Refining an antibody Fv against a Drancourtella carrier domain

A phenylalanine on a helix, with methionines close by, is the most distinctive residue of this binding site. The target is a carrier domain-containing protein from Drancourtella sp. An12, and the sequence shown may be one domain of it. All structures and binding effects here are predicted by a model, and none is an experimental finding.

Target: MVFMTVQEAKEDIIQSIIKITETEAEVTENTEVVHGLGLASMEVFMLLGELEDIYGIDLSPKMVEHVKTVGELCNIIIDRLRG

Starting Fv: VH: QVQLQESGPGLVAPSQSLSITCTVSGFSLTNYIVNWVRQPPGKGLEWLGMIITEEETRYNSALKSRLSISKDNSKSQVFLKMNSLHTDDTARYYCARQDTYIMDYWGQGTTVTVSS VL: DIVLTQSPASLSASVGETVTITCRASGNLEENLAWYQQKQGKSPQLLVYYADKLADGVPSRFSGSGSGTQYSLKINSLQPDDFGSYYCQHHSGWSTFGGGTKLEIK

Backbone model:
């Protein structure tokens, strides 16, 4: 998967999160991943796994402890796409 | 209060199948992953597998051909089945709730002895 | 498959001592490492997750550390209630346990 800009990548990841979680909430970079999306523990596990599959990357489980917002999650995914 | 309780057969003959039920309370199986772990007498913990959804499971690769994990969300029950038992399968079998990636609550375990 | 090797397999210590238990991995865990305590005849209980985070209710005399393939659990000022077995666990969508360390009173 190839993106021309960071902003294009963030928009794609946000749409993927909306599709995976089926959330009715507005999702922006400032949305909190757990509380803002209303995710139970199993749903967090599944979200991270599906993002790995979509983007062909490995995400560290410990990332949940350091990532609070959708924007921070996007940045980690984008960084791994470049690596 | 979060609780998990294992119920199994106690004694099983070699070559037969093992079935254990984990009954949970204080949380929903639609919100949490459940793991199975065993511990042979005097030995360490061995992860057997997990059930994520009613359709999605993961298994210890060394045991995968003999294991089946299922659940019934509406009954708050998780099931472990192991085929082709040998005496080395004698152990205490635990179920444990997973919070994201860690096992935060464990059942008391049930002992299964495989012996003729 | 990741293999976890704990050392020592057993140790004896006195109340008030500080002990350190190690967990060595065959590959990089990226700090996806938990520690569990199992007292004699009881179920395991979570102590530490993500290598260095204490679980709720765990005394601050317990601490975890490490990165990559090398991890440690340290128990300061050992108490009588700390005797039992300790297990490290790796998880990243899959799980495996170390062989355990038995901590006995001297």

Numbering is sequential along each chain and follows no antibody scheme. Binder residues are labelled VH or VL, and unlabelled residues belong to the target.

At the start, VH I33, VH I52, VH R58 and VH Y101 surround the target's F45. CDR-H3 hydrogen bonds to S41, while VL lies against P61, K62 and E65. Each step makes one substitution in the template, meaning the best design so far, and is judged against it.

1. The binder bearing VL K53→R is predicted to stick to the target about as well as the template. The CDR-L2 lysine only grazes E65. Arginine forms a salt bridge with it and a hydrogen bond to H66, but also brings positive charge near the target's K62. Attraction and repulsion may offset each other, and the template keeps its lysine.

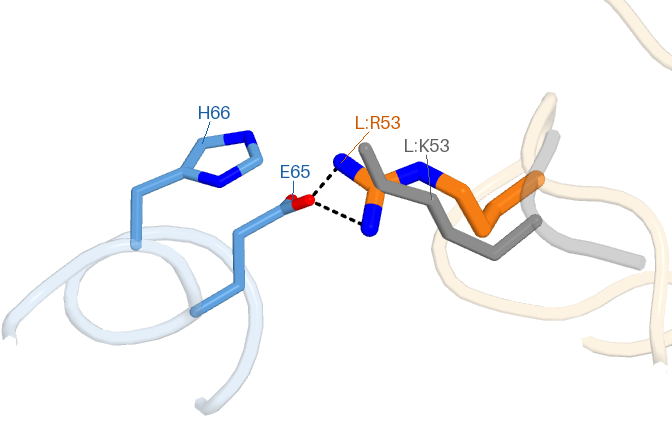
VL K53→R, with the old side chain in gray, the new one in orange, and target E65 and H66 in blue. Each close-up shows one of several predicted models, with close polar atoms joined by dashes; the text follows the consensus of the predictions, so the two can differ.

2. What VL D52→Y produces in the model is essentially unaltered binding. This CDR-L2 aspartate lies just within reach of K62, and the larger tyrosine merely brushes K62, E65 and H66. Nearby, VL K53 gains a salt bridge with E65 while VL Y50 loses its backbone hydrogen bond to K62. The trade appears even, and aspartate stays.

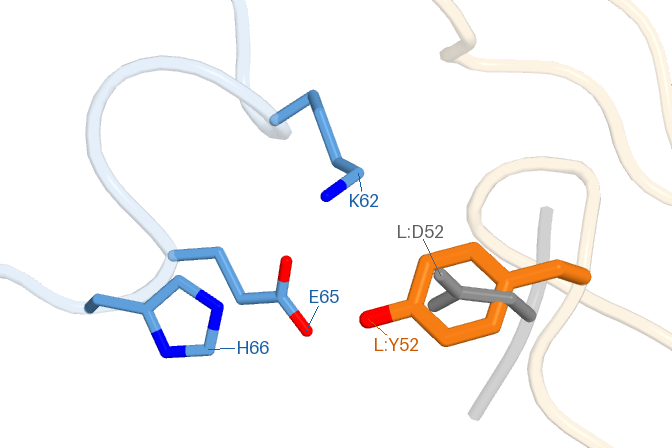
VL D52→Y beside target K62, E65 and H66.

3. VH Q98→T is expected to leave the Fv binding far less tightly. The CDR-H3 glutamine has only marginal contact with S41 and F45, yet the threonine variant cannot be placed reliably on the target. A short, branched side chain may disturb the loop's shape, though there are no trustworthy new contacts to confirm this. The substitution is dropped.

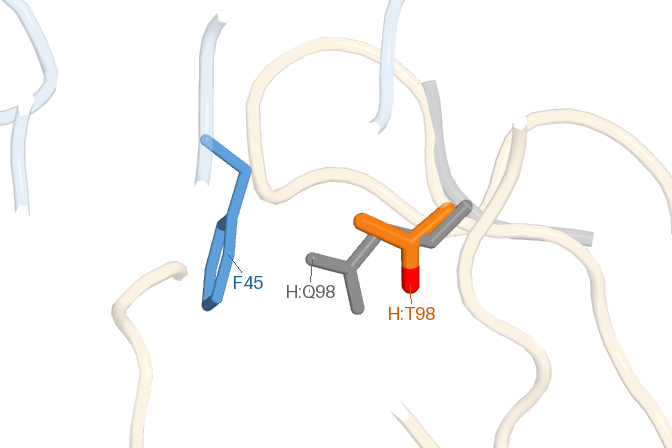
VH Q98→T laid onto the earlier design's pose, with target F45.

4. Following VH N31→D, the complex shows improved predicted binding. Both residues at this CDR-H1 position rest against A40 and share a backbone-to-backbone hydrogen bond with M42, so the contacts do not explain the gain. One possibility is that a negative charge suits the start of the helix around S41 and M42, since helix amino termini carry partial positive charge. VH D31 enters the template.

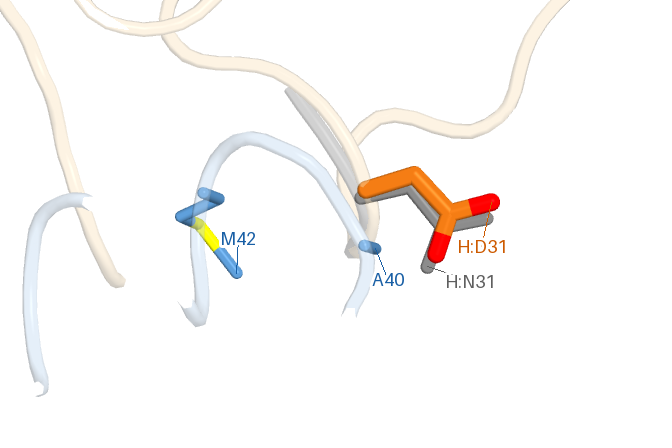
VH N31→D next to target A40 and M42.

5. In the VH D31→V variant, the modelled hold on the target is weaker. Valine preserves both the packing against A40 and the main-chain bond to M42. It lacks aspartate's charge and polarity, which may matter here even though the contacts look alike. The template retains aspartate.

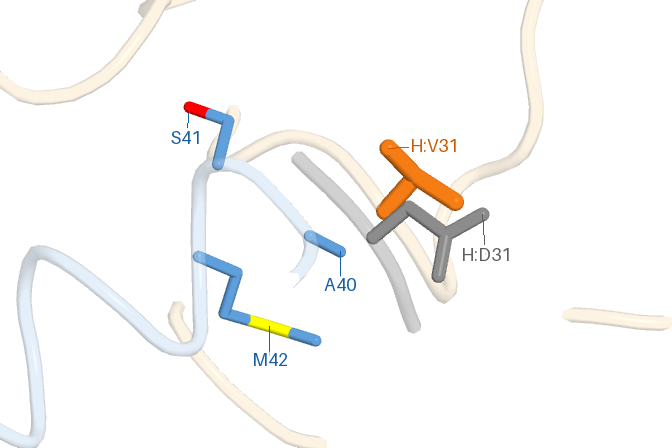
VH D31→V with target A40, S41 and M42.

6. For VL K53→R, now made alongside VH D31, the prediction is roughly unchanged binding. Lysine already forms a salt bridge with E65 in this template, and arginine simply reproduces it. An extra backbone hydrogen bond between VH D31 and S41 brings no evident benefit, and the substitution is not kept.

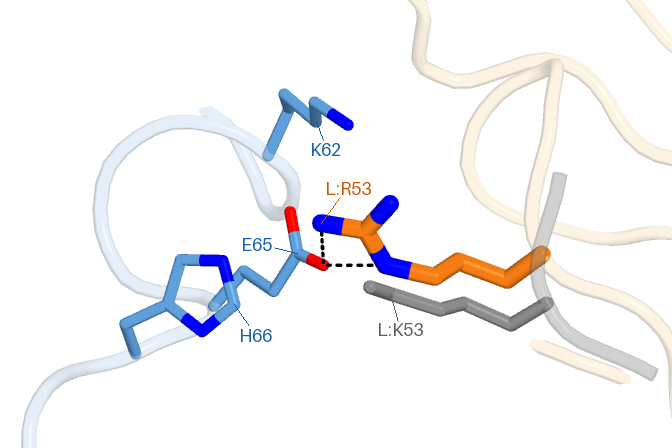
VL K53→R near target K62, E65 and H66.

7. The binder bearing VH M50→V is predicted to stick far worse than the template. The CDR-H2 methionine makes only glancing contact with F45, and with valine the model finds no dependable binding arrangement. The long, flexible side chain may fill space that supports the residues around F45, a role valine could be too short to play. Methionine stays.

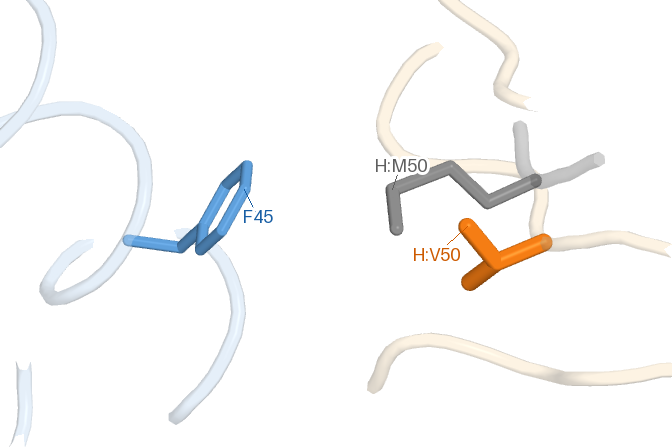
VH M50→V and target F45.

8. What VL G93→R yields is about the same computed binding. Glycine in CDR-L3 scarcely reaches F45. Arginine lies against F45 and G49, hydrogen bonds to the G49 backbone, and forms salt bridges with the target's E52 and D53. Meanwhile VH M50 gains packing on F45 and VH R58 loses it. The cost of ordering and desolvating a long charged side chain may cancel the new interactions, and glycine remains.

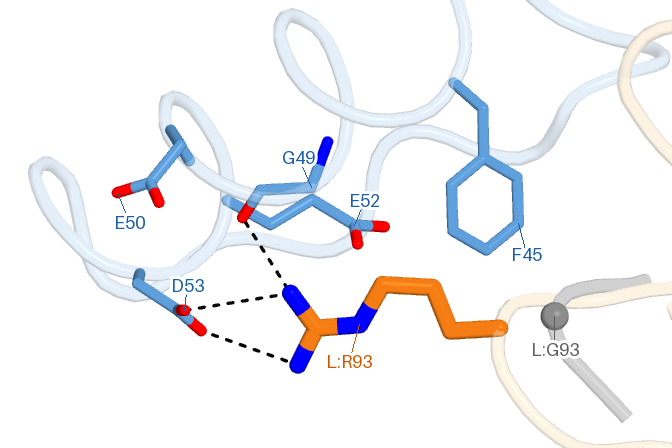
VL G93→R with target F45, G49, E50, E52 and D53.

9. VH Q98→M is expected to leave the Fv binding about as tightly as before. Methionine settles against F45, which glutamine only skims, but the added contact brings no clear gain. Read alongside the threonine result, this suggests that a long side chain without branching near the backbone matters more than polarity. The template keeps glutamine.

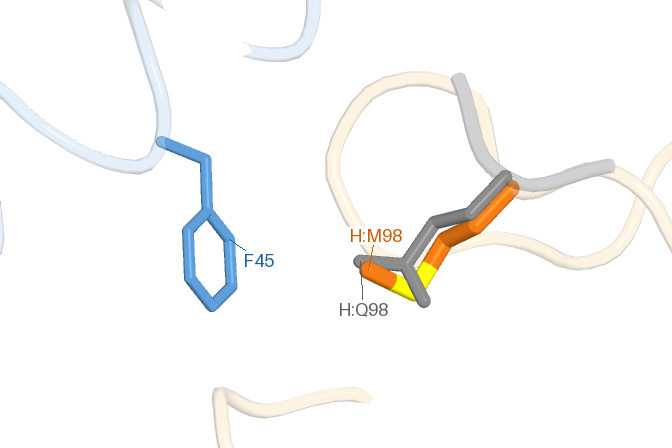
VH Q98→M beside target F45.

10. Following VH D31→H, the modelled complex shows impaired binding. Histidine keeps the same contact with A40 and the same backbone bond to M42. Aspartate is thus preferred to asparagine, valine and histidine, and since it alone is negative, charge is a plausible reason. It stays in the template.

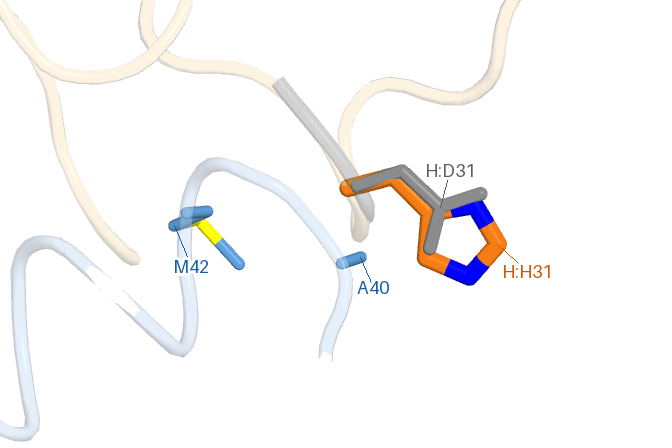
VH D31→H with target A40 and M42.

11. In the VH T100→I variant, the predicted hold on the target is stronger. This CDR-H3 position keeps its backbone hydrogen bond to S41, and isoleucine adds packing against S41 and V44. Replacing threonine's hydroxyl with an ethyl group preserves the branching and probably covers the nonpolar V44 better. VH I100 joins VH D31 in the template.

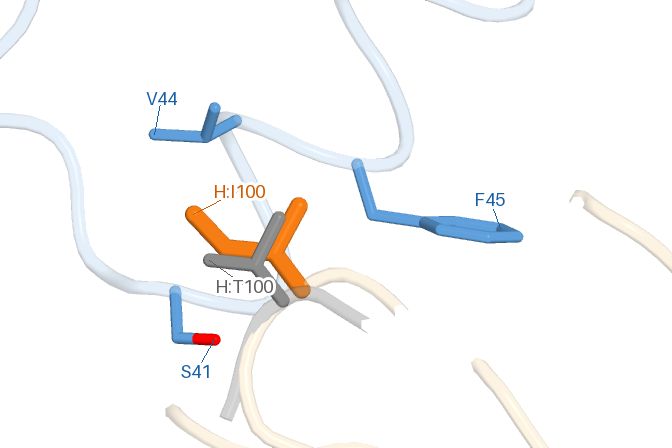
VH T100→I among target S41, V44 and F45.

12. For VL K53→R on this updated template, the computed verdict is little change in binding. Arginine keeps the salt bridge to E65, adds a hydrogen bond to H66 and avoids lysine's close approach to K62. Elsewhere, VH I100 gains contact with F45, but VL E30 comes near the similarly charged D58. Either basic residue seems to serve, and lysine is retained.

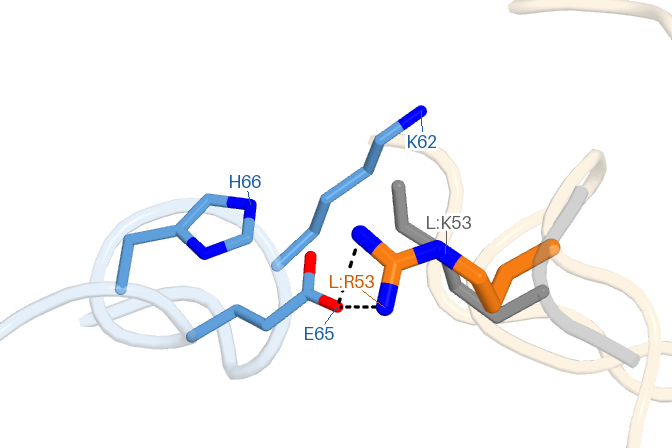
VL K53→R alongside target K62, E65 and H66.

13. The binder bearing VH Y101→W is predicted to stick better than the template. The CDR-H3 tyrosine already lies against F45, L48 and P61, and tryptophan extends that coverage to S60. Its larger ring probably fills this mostly nonpolar patch more completely. The surroundings also shift: VH M50 and VL H91 take up packing on F45 as VH I52 and VH R58 give it up, VH T53 leaves M46, and VL E30 approaches the like charge of D58. VH W101 is carried forward.

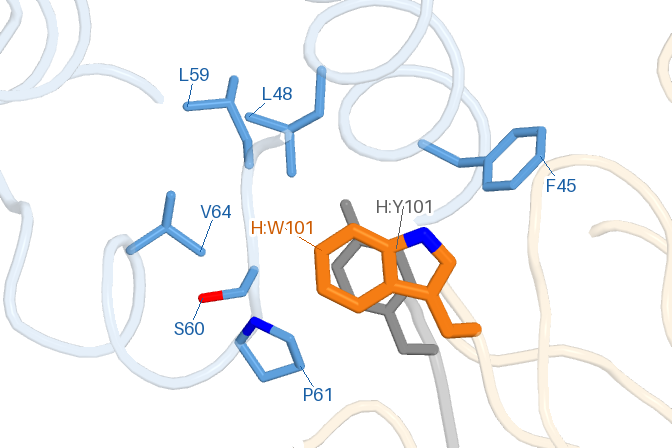
VH Y101→W with target F45, L48, L59, S60, P61 and V64.

14. What VH R58→Y produces is much weaker predicted binding. By now this CDR-H2 arginine hardly meets F45, but the tyrosine variant has no convincing placement on the target. So faint a contact does not explain the loss. A rigid ring may crowd its neighbours, or the charge may have an indirect role. Arginine stays.

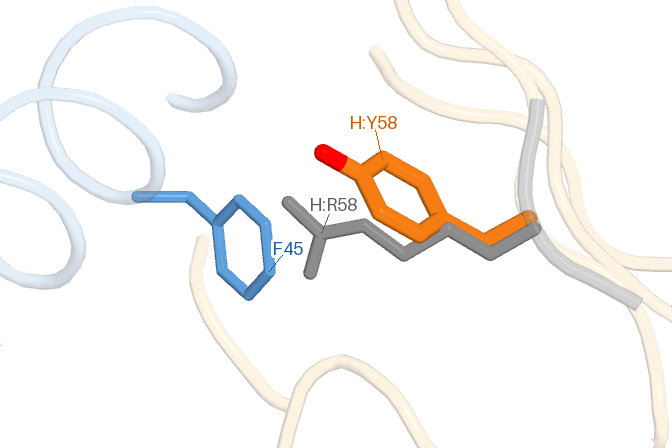
VH R58→Y laid onto the earlier design's pose, near target F45.

15. VL D52→S is expected to leave the Fv binding far less tightly. In this template the aspartate forms a salt bridge with K62, which serine cannot make, and the variant gives no reliable complex. Tyrosine is tolerated in step 2, where that bridge is absent, so the charge may matter only in the present arrangement. Aspartate is kept.

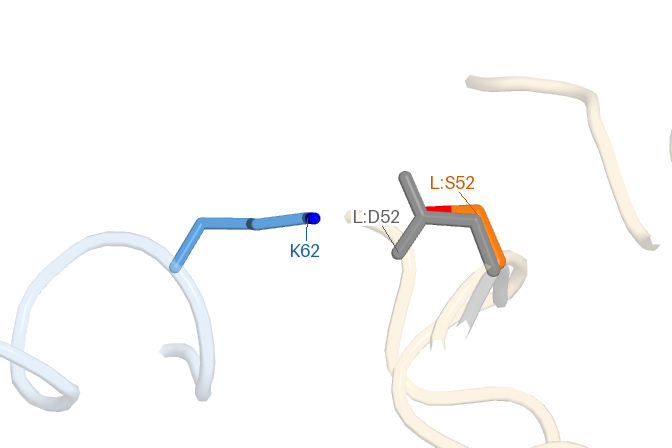
VL D52→S laid onto the earlier design's pose, with target K62.

16. Following VL Y50→R, the complex shows greatly impaired binding in the model. The CDR-L2 tyrosine rests on P61, while arginine touches both P61 and E65. VH I100 gains packing on F45, and VH W101 loses it on S60. These modest changes do not account for so large a drop. An aromatic face may suit proline better, and another positive charge near K62 may be unwelcome. The template keeps tyrosine.

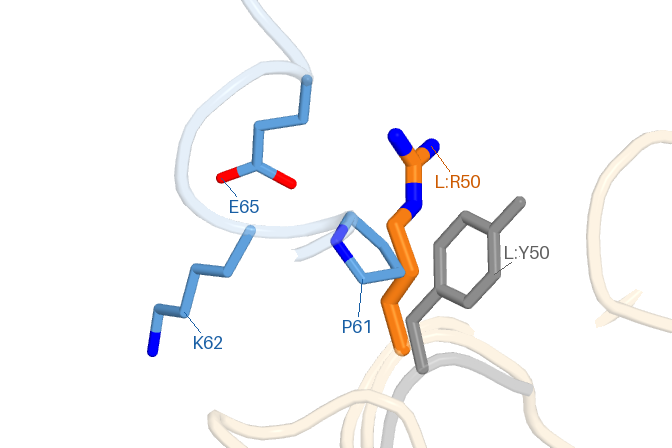
VL Y50→R beside target P61, K62 and E65.

The best design overall combines VH N31→D, VH T100→I and VH Y101→W. It is predicted to bind far better than the starting Fv, and its interface is modelled with confidence.

Final Fv: VH: QVQLQESGPGLVAPSQSLSITCTVSGFSLTDYIVNWVRQPPGKGLEWLGMIITEEETRYNSALKSRLSISKDNSKSQVFLKMNSLHTDDTARYYCARQDIWIMDYWGQGTTVTVSS VL: DIVLTQSPASLSASVGETVTITCRASGNLEENLAWYQQKQGKSPQLLVYYADKLADGVPSRFSGSGSGTQYSLKINSLQPDDFGSYYCQHHSGWSTFGGGTKLEIK

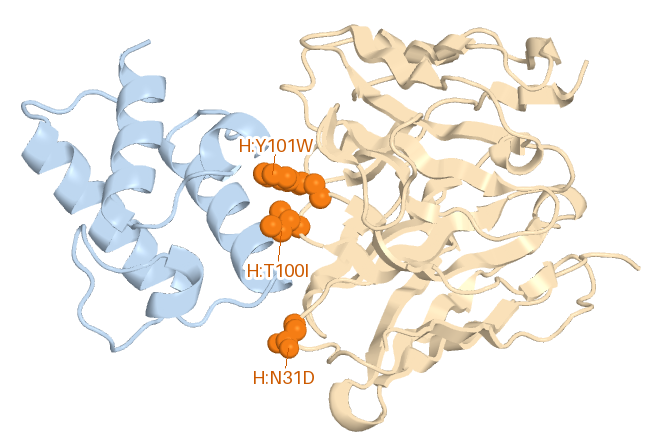
The whole final complex, with the target in pale blue, the binder in pale orange, and the substituted VH D31, VH I100 and VH W101 side chains as orange spheres.

Against this target, the predictions favor a nonpolar centre supplied largely by CDR-H3: a large aromatic at VH 101 over F45, L48 and P61, and a branched aliphatic at VH 100 against V44. VH I33, VH M50, VH I52 and VL H91 complete the cover over M42, F45 and M46. At one edge they favor aspartate at VH 31, with backbone bonds to S41 and M42, while VH D99 also hydrogen bonds to S41. At the other they favor tyrosine at VL 50 on P61, aspartate at VL 52 facing K62, and either lysine or arginine at VL 53 facing E65.

The predictions argue against short, branched residues at VH 50 and VH 98, tyrosine at VH 58, arginine at VL 50, and removing the charge from VH D31 or from VL D52 once it pairs with K62. They also counsel care with residues that hardly contact the target, which can be costly to replace, while extra salt bridges at the rim need not improve predicted binding.